Client: The target is an OsmC family protein from Actinomycetota: MVTVAWTGEGLLFDGLTEHGSARLAGDTDGAGSGPTPAEALLLAVGGCTGMDVVSILRKMRQPLQAFRVEVVGDRAAEHPRRYTALEVVYHLVGDLDESKVRRAIELSEQRYCSVEATLRDCVPISSRYIIERPETGREAQA

The starting minibinder is: GPREVENRLKEALEEVERDGSRRTVYNGLFFAIMVMEDDDELMRMVDEVFDALEAGDVERAAEALRNMLRKLIEIYKAKQ

The predicted pose of the binder on its target:
Amino acid sequence: MVTVAWTGEGLLFDGLTEHGSARLAGDTDGAGSGPTPAEALLLAVGGCTGMDVVSILRKMRQPLQAFRVEVVGDRAAEHPRRYTALEVVYHLVGDLDESKVRRAIELSEQRYCSVEATLRDCVPISSRYIIERPETGREAQA
Amino acid sequence: GPREVENRLKEALEEVERDGSRRTVYNGLFFAIMVMEDDDELMRMVDEVFDALEAGDVERAAEALRNMLRKLIEIYKAKQ
Repeated sequence: MVTVAWTGEGLLFDGLTEHGSARLAGDTDGAGSGPTPAEALLLAVGGCTGMDVVSILRKMRQPLQAFRVEVVGDRAAEHPRRYTALEVVYHLVGDLDESKVRRAIELSEQRYCSVEATLRDCVPISSRYIIERPETGREAQA
Repeated sequence: GPREVENRLKEALEEVERDGSRRTVYNGLFFAIMVMEDDDELMRMVDEVFDALEAGDVERAAEALRNMLRKLIEIYKAKQ
């Protein structure tokens, strides 16, 4: 169970969980106030699968130097402006075996990212990855 | 836990043996990787399953899954 409580100011809400807290903000609360609820959905997608991929690559002995996930959402023009497609883009830096990167992403996306599994019947989710080498900056792409 | 890893791998093996289905193999491999402590032999077995699946060799994949189950049992016996 999580609790999301209005702070009494603007549209600022404090979320409390067993593992910590997070701020949510409305569109009108100004830059830097916190993610919107729609943005928090994208953060959950990227965080969930990103944690899987990092953990799997470490178990696979891959020398990951840096890692980030971008989640791009297309939204309907009409209210409630739901996400109509999501794209997950993994950015990895290191002298990595591309087959192991592909396998790590497949493992996360096929069965074990609980957030993606929850959303899959409601919105199409696609993915791709970009591998950057540590020394020369030339990228390997899928 | 470890019982869940064993159950997931058994399910994967049963589906592969029954009709060559790959649907549960990723489930079993993920749990083996994430739940088990670092074990170089186990990770090589994971690679063997992937190699077999990518080659379309269902019987090789099933054998690799059996080896993973045996290894898992050995690991748990050593911890008792």

Consultant: Every structure here is computed, and every effect rests on a prediction of the interface rather than on a measurement.

Client: What does E6Y/F30Y/M43L/R60K do to the starting binder?

Consultant: It ranks better, so this design becomes the parent, the one later swaps are made on. On binder helix 2, F30 lies against the target's D52, I56, L107 and Y112. Y30 keeps a ring against I56, meets target R111 and hydrogen-bonds to D52, plausibly a better match for an acidic neighbor. On helix 3, L43 rests against target R61, whereas methionine touches K59 and M60. Binder positions 6 and 60 have no lasting target contact before or after. No single swap can take the credit.

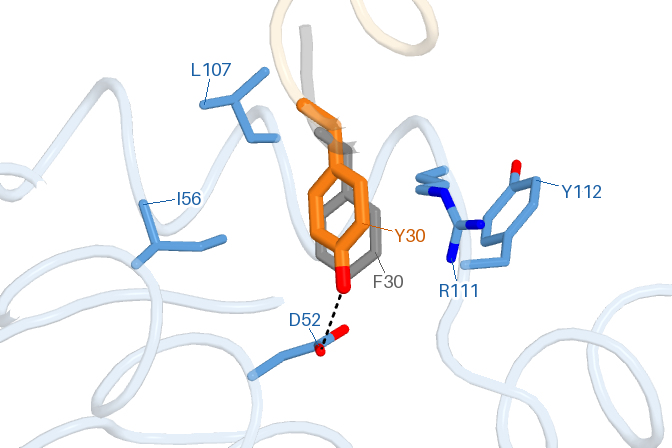
F30Y, with the old side chain gray, the new one orange, and target D52, I56, L107, R111 and Y112 blue. Throughout, dashed lines are the polar contacts of just the one model drawn; the text follows the consensus of the predictions, so the two can differ.

Client: How does Y26L/Y30Q/L43K/F50Q compare with that parent?

Consultant: It is strongly disfavored, and the binder has no reliable placement. Three rings disappear: Y26 against target L107 and Q110, Y30 against I56 and R111, and F50 against R103 and L107. K43 also brings a positive charge near target R61. Lost packing and repulsion could both contribute.

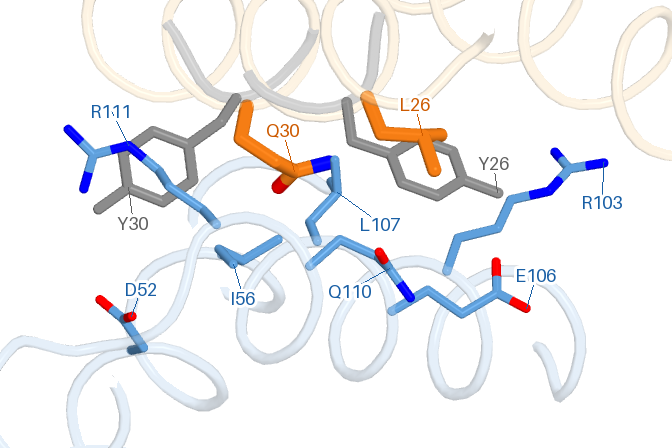
Y30Q and Y26L overlaid on the parent's pose, with target D52, I56, L107, Q110 and R111.

Client: What about N27P, in helix 2?

Consultant: It is predicted to destabilize the complex. N27 hydrogen-bonds to target R111, while proline only leans against it. Binder Y30 shifts from R111 to target Y112, and binder Y26 gains a hydrogen bond to target E106. The cost may come from the lost bond or from proline's poor fit in a helix.

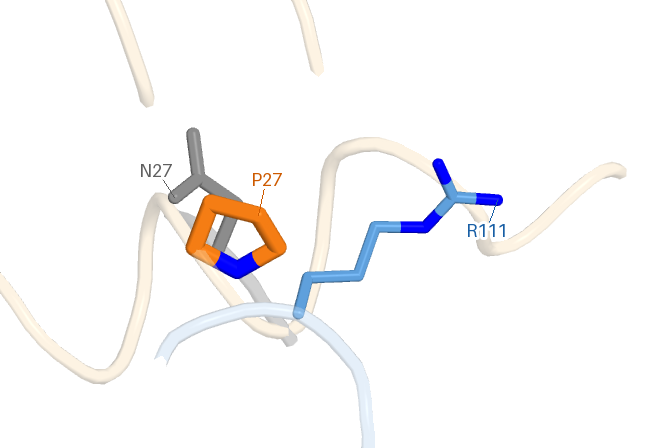
N27P beside target R111.

Client: And Y26F/Y30M/F31Y/D40Y?

Consultant: That ranks far worse, with no dependable bound arrangement. Methionine cannot reproduce Y30's hydroxyl bond to target D52, and Y40 gives up the charge that pairs with target R61. F26 keeps its ring, and the parent's F31 only grazes target R111, so those swaps look milder, though this step cannot separate them.

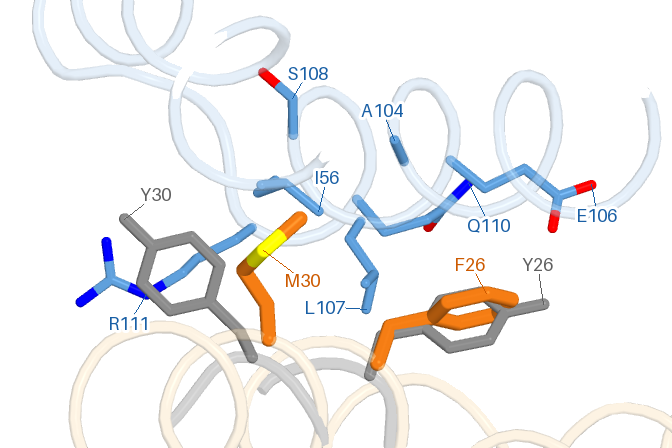
Y30M and Y26F placed on the parent's pose, near target I56, L107, Q110 and R111.

Client: What comes of Y30E/E37Y/D39W/E54Y?

Consultant: It is predicted to impair binding severely, leaving the docking uncertain. E30 would set an acid beside target D52 and remove the ring covering I56. Y54 forfeits salt bridges to target R102 and R103. The binder's loop residues seem less involved: E37 has no persistent contact, and D39 just brushes target R61.

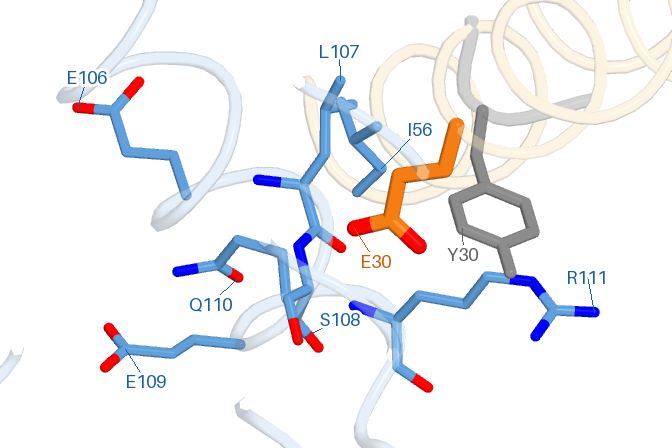
Y30E superimposed on the parent's pose, with target I56, L107, Q110 and R111.

Client: How does D51Y fare, on helix 3?

Consultant: The calculation strongly disfavors it. D51 forms a salt bridge with target R103, and with tyrosine there the complex has no trustworthy geometry. As a lone swap, it suggests that a bulky neutral ring is a poor substitute for a small acid beside this arginine.

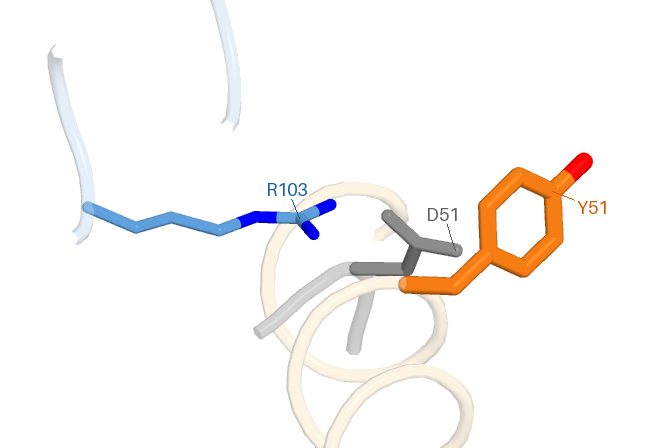
D51Y next to target R103.

Client: And E54Y by itself?

Consultant: It ranks far worse, again without a clear binding mode. E54 pairs with target R102 and R103, although it also lies near the like-charged E106. Any relief of that repulsion seems outweighed by losing the salt bridges. This swap could alone account for the drop in the earlier combination containing it.

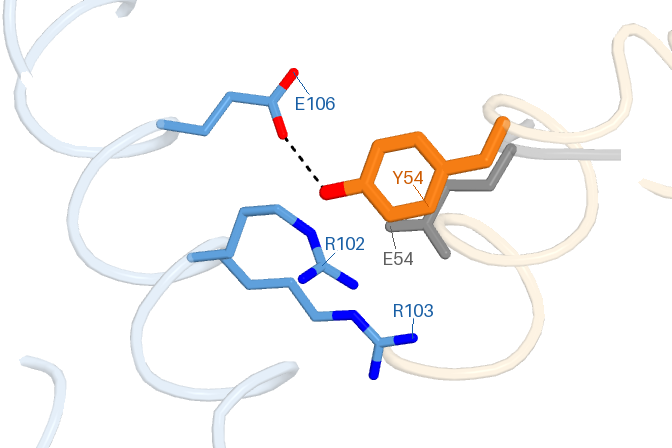
E54Y among target R102, R103 and E106.

Client: What does F31W do?

Consultant: The ranking is essentially unchanged, and the parent stays. F31 only skims target R111, and the larger W31 finds no lasting partner, so this position looks peripheral. Binder Y30 also loses its hydrogen bond to target D52 at no evident cost, a reason not to overrate that bond.

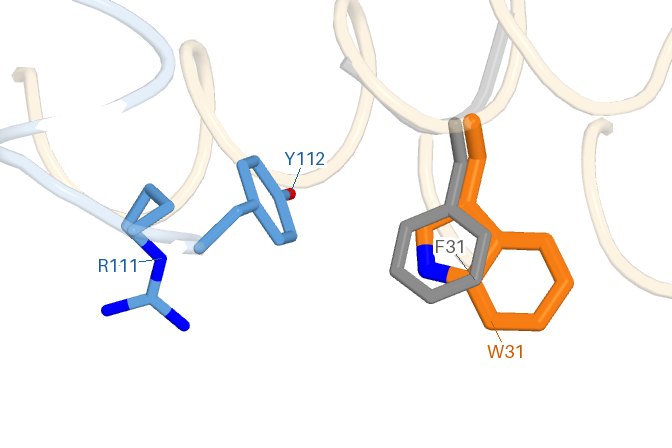
F31W with target R111 and Y112.

Client: What happens with F50Q alone?

Consultant: It is predicted to destabilize the complex greatly, and no convincing pose emerges. From helix 3, F50 lies against target R103 and L107. A phenyl ring can cover both leucine and the hydrocarbon stretch of arginine, which a polar amide probably does poorly.

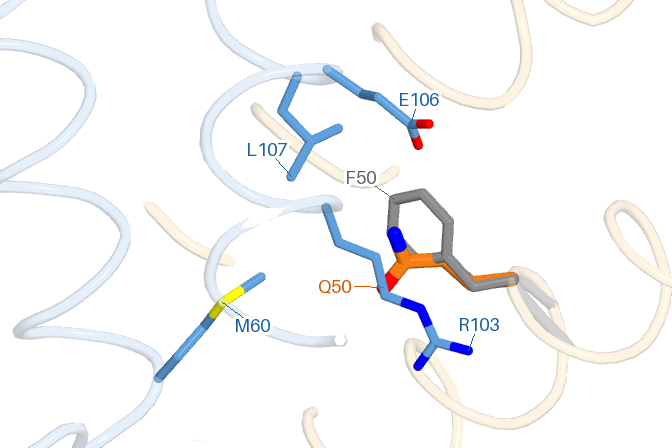
F50Q overlaid on the parent's pose, with target M60, R103, E106 and L107.

Client: How about R23K/F31L/I33V/M34Y, all on helix 2?

Consultant: The set is heavily disfavored, and the binder's position is unresolved. In the parent, I33 rests on target K59 and M34 on S55 and I56. Valine shortens the first side chain, and tyrosine may be too bulky and rigid to replace the second. Binder R23 and F31 make only glancing contact with target Q110 and R111, but their swaps cannot be cleared of blame.

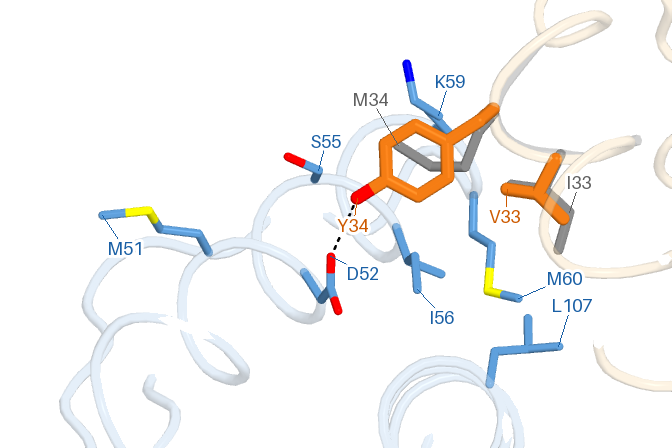
M34Y and I33V near target S55, I56, K59 and M60.

Client: What is the result of R23L/Y26F/D38A/D47P?

Consultant: It ranks far worse, with no credible docking. D47P removes salt bridges to target K100 and R103 and puts proline into helix 3, making it a natural suspect. However, the same step strips the hydroxyl from binder Y26, removes a loop acid near target R61 and replaces the arginine near target Q110.

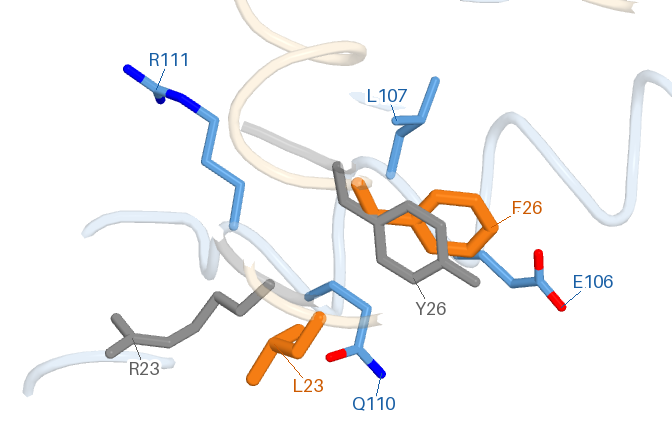
Y26F and R23L set on the parent's pose, beside target E106, L107, Q110 and R111.

Client: And Y30F/F50G/D51N/E54D?

Consultant: It is predicted to impair binding. F30 still packs against target I56 and R111 but cannot hydrogen-bond to D52. G50 hardly reaches target R103, N51 trades its salt bridge to that arginine for a hydrogen bond, and D54 keeps both of glutamate's ion pairs. Curiously, this costs less than F50Q alone. Binder L29 settles against target L107 and may compensate, but the contacts do not fully explain the difference.

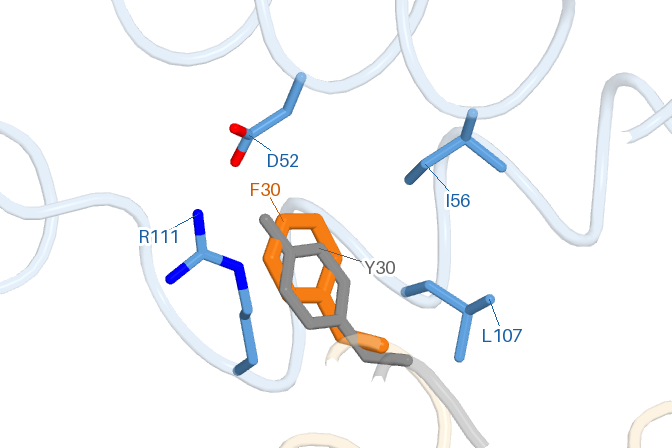
Y30F with target D52, I56, L107 and R111.

Client: What does D40Y do on its own?

Consultant: The calculation disfavors it. D40, at the start of helix 3, forms a salt bridge with target R61. Tyrosine still hydrogen-bonds to that arginine and lies against it, but binder L43 loses its own contact with R61. The neutral contacts apparently fall short of the ion pair and leucine packing together.

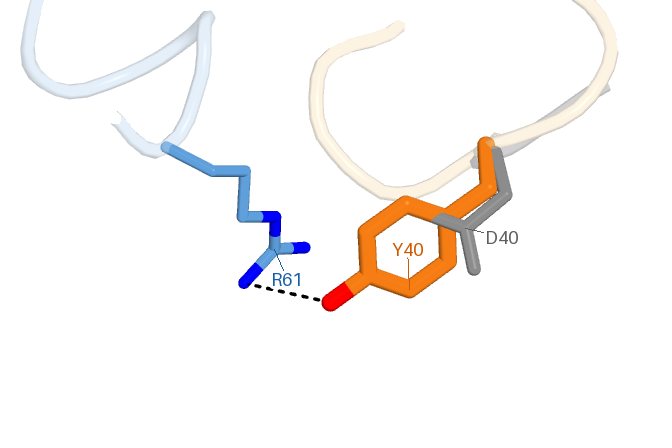
D40Y beside target R61.

Client: Where does Y26N/L29Y/Y30M/F50Y land?

Consultant: It ranks far below the parent and cannot be placed with confidence. Binder Y26, L29 and F50 surround target L107, with Y30 close by on I56. The step removes rings at 26 and 30, adds bulk at 29 and adds a hydroxyl at 50, which together probably spoil the fit over this nonpolar patch.

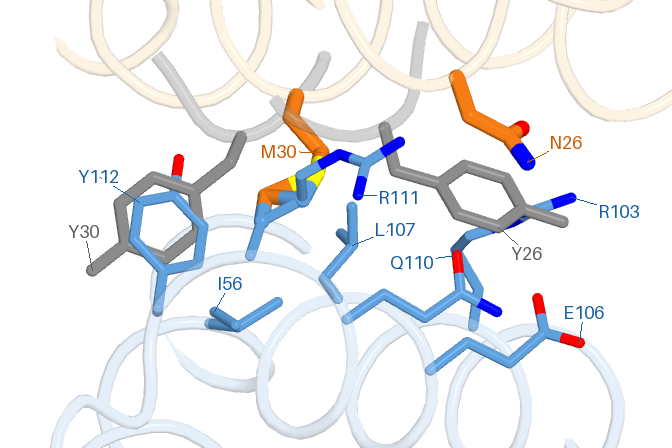
Y30M and Y26N near target I56, E106, L107, Q110 and R111.

Client: What about E54V?

Consultant: It is predicted to weaken binding sharply, with no well-defined complex. Valine, like tyrosine, cannot pair with target R102 and R103. A small and a large neutral residue both fare badly, while aspartate retains the salt bridges, so charge seems to matter more here than size.

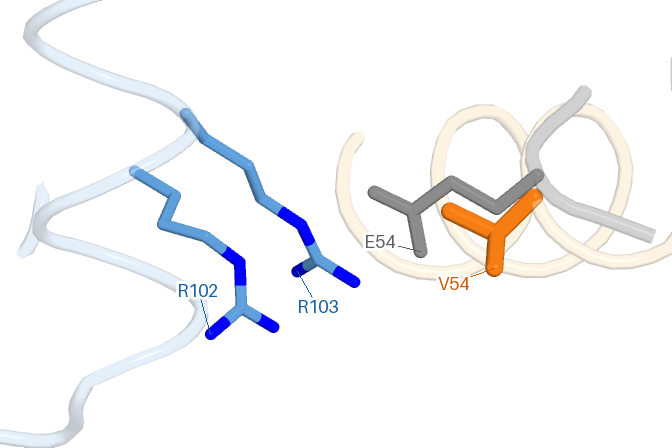
E54V with target R102 and R103.

Client: And R66I, on helix 4?

Consultant: It is strongly favored and is carried forward in the new parent. Neither R66 nor I66 makes sustained contact with the target. Elsewhere, binder Y26 gains packing and a hydrogen bond with target E106, and binder L29 closes onto L107. The salt bridges from binder D47 to target K100 and from E54 to R102 disappear. Those gains also occur in disfavored steps, so the contacts do not explain the improvement. An indirect effect on the binder's own helix packing is one possibility.

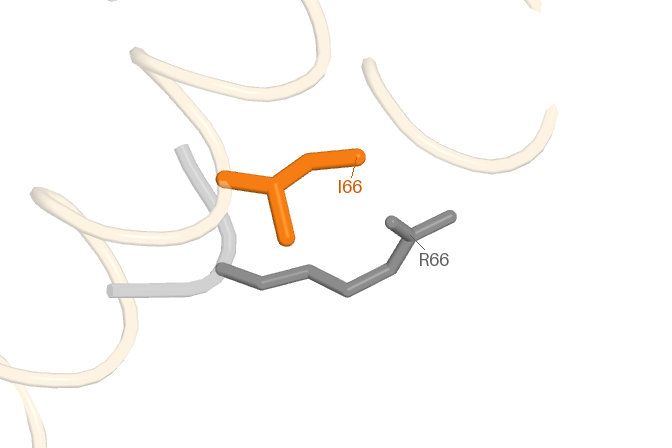
R66I, with the old binder laid onto the new pose and no target residue near enough to draw.

Client: What does R23L do to this parent?

Consultant: It ranks about level, so R23 stays. Arginine lies against target Y112, while leucine only brushes Q110, R111 and Y112, and binder Y26 picks up contact with R111. This helix 2 position does not appear to need its charge.

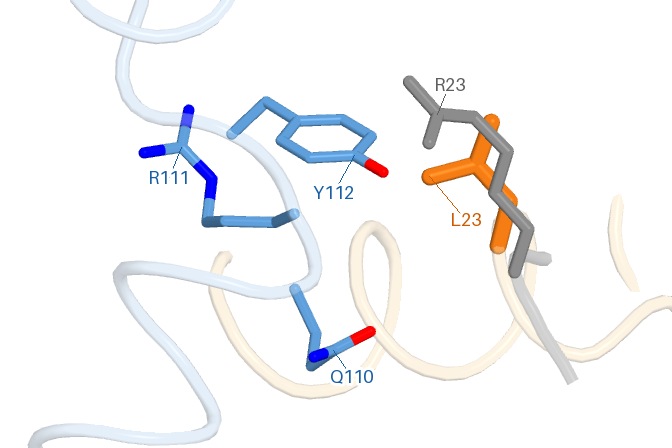
R23L near target Q110, R111 and Y112.

Client: How does L29D/D38T/D39S/V46T fare?

Consultant: It is predicted to destabilize the complex severely, and the bound geometry is uncertain. D29 would put a charge where leucine covers target L107, and T46 adds polarity near target M60. In the binder's loop, T38 gives up the salt bridge D38 now makes with target R61, and S39 removes a neighboring acid. Any of these could contribute.

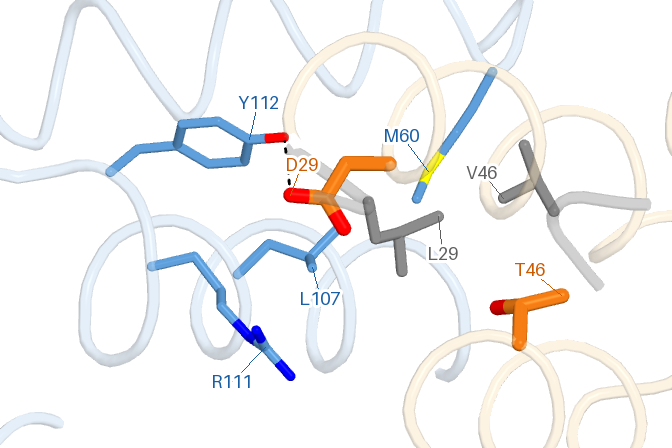
L29D and V46T with target M60, L107, R111 and Y112.

Client: Which design comes out best overall?

Consultant: The one carrying E6Y/F30Y/M43L/R60K/R66I, which ranks far better than the start and has a confidently predicted interface. Its sequence is: GPREVYNRLKEALEEVERDGSRRTVYNGLYFAIMVMEDDDELLRMVDEVFDALEAGDVEKAAEALINMLRKLIEIYKAKQ

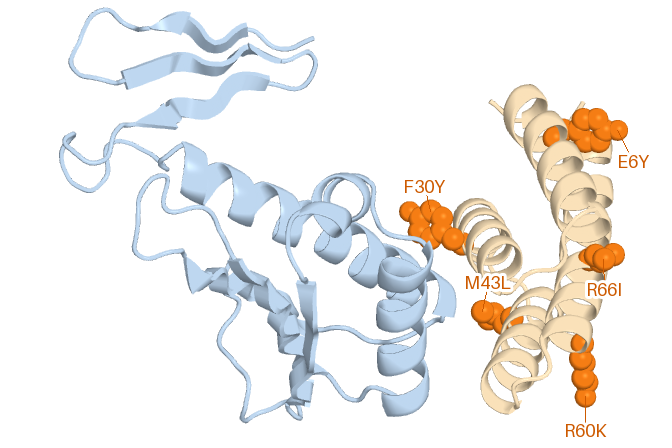
The whole final complex, with the target pale blue, the binder pale orange and side chains that differ from the start as orange spheres.

Client: So what does this target want from a binder?

Consultant: The predictions favor a nonpolar center flanked by acids. Binder Y26, L29, Y30 and F50 gather around target L107, with the tyrosines also hydrogen-bonding to its polar neighbors E106, D52 and R111. Binder I33, M34 and L43 extend the nonpolar packing over target S55, I56, K59 and R61. Of these binder positions, only 50 is tested alone. On one flank, binder D47, D51 and E54 pair with target R103, and on the other, D38 and D40 pair with R61. Single swaps support keeping the acids at 40, 51 and 54, especially the latter two.

The calculation disfavors neutralizing those acids, putting proline at binder position 27, and swaps that bring polar or charged side chains into the center. It tolerates leucine at 23 and tryptophan at 31, without gain. It also strongly favors isoleucine over arginine at 66, so positions away from the interface deserve attention too.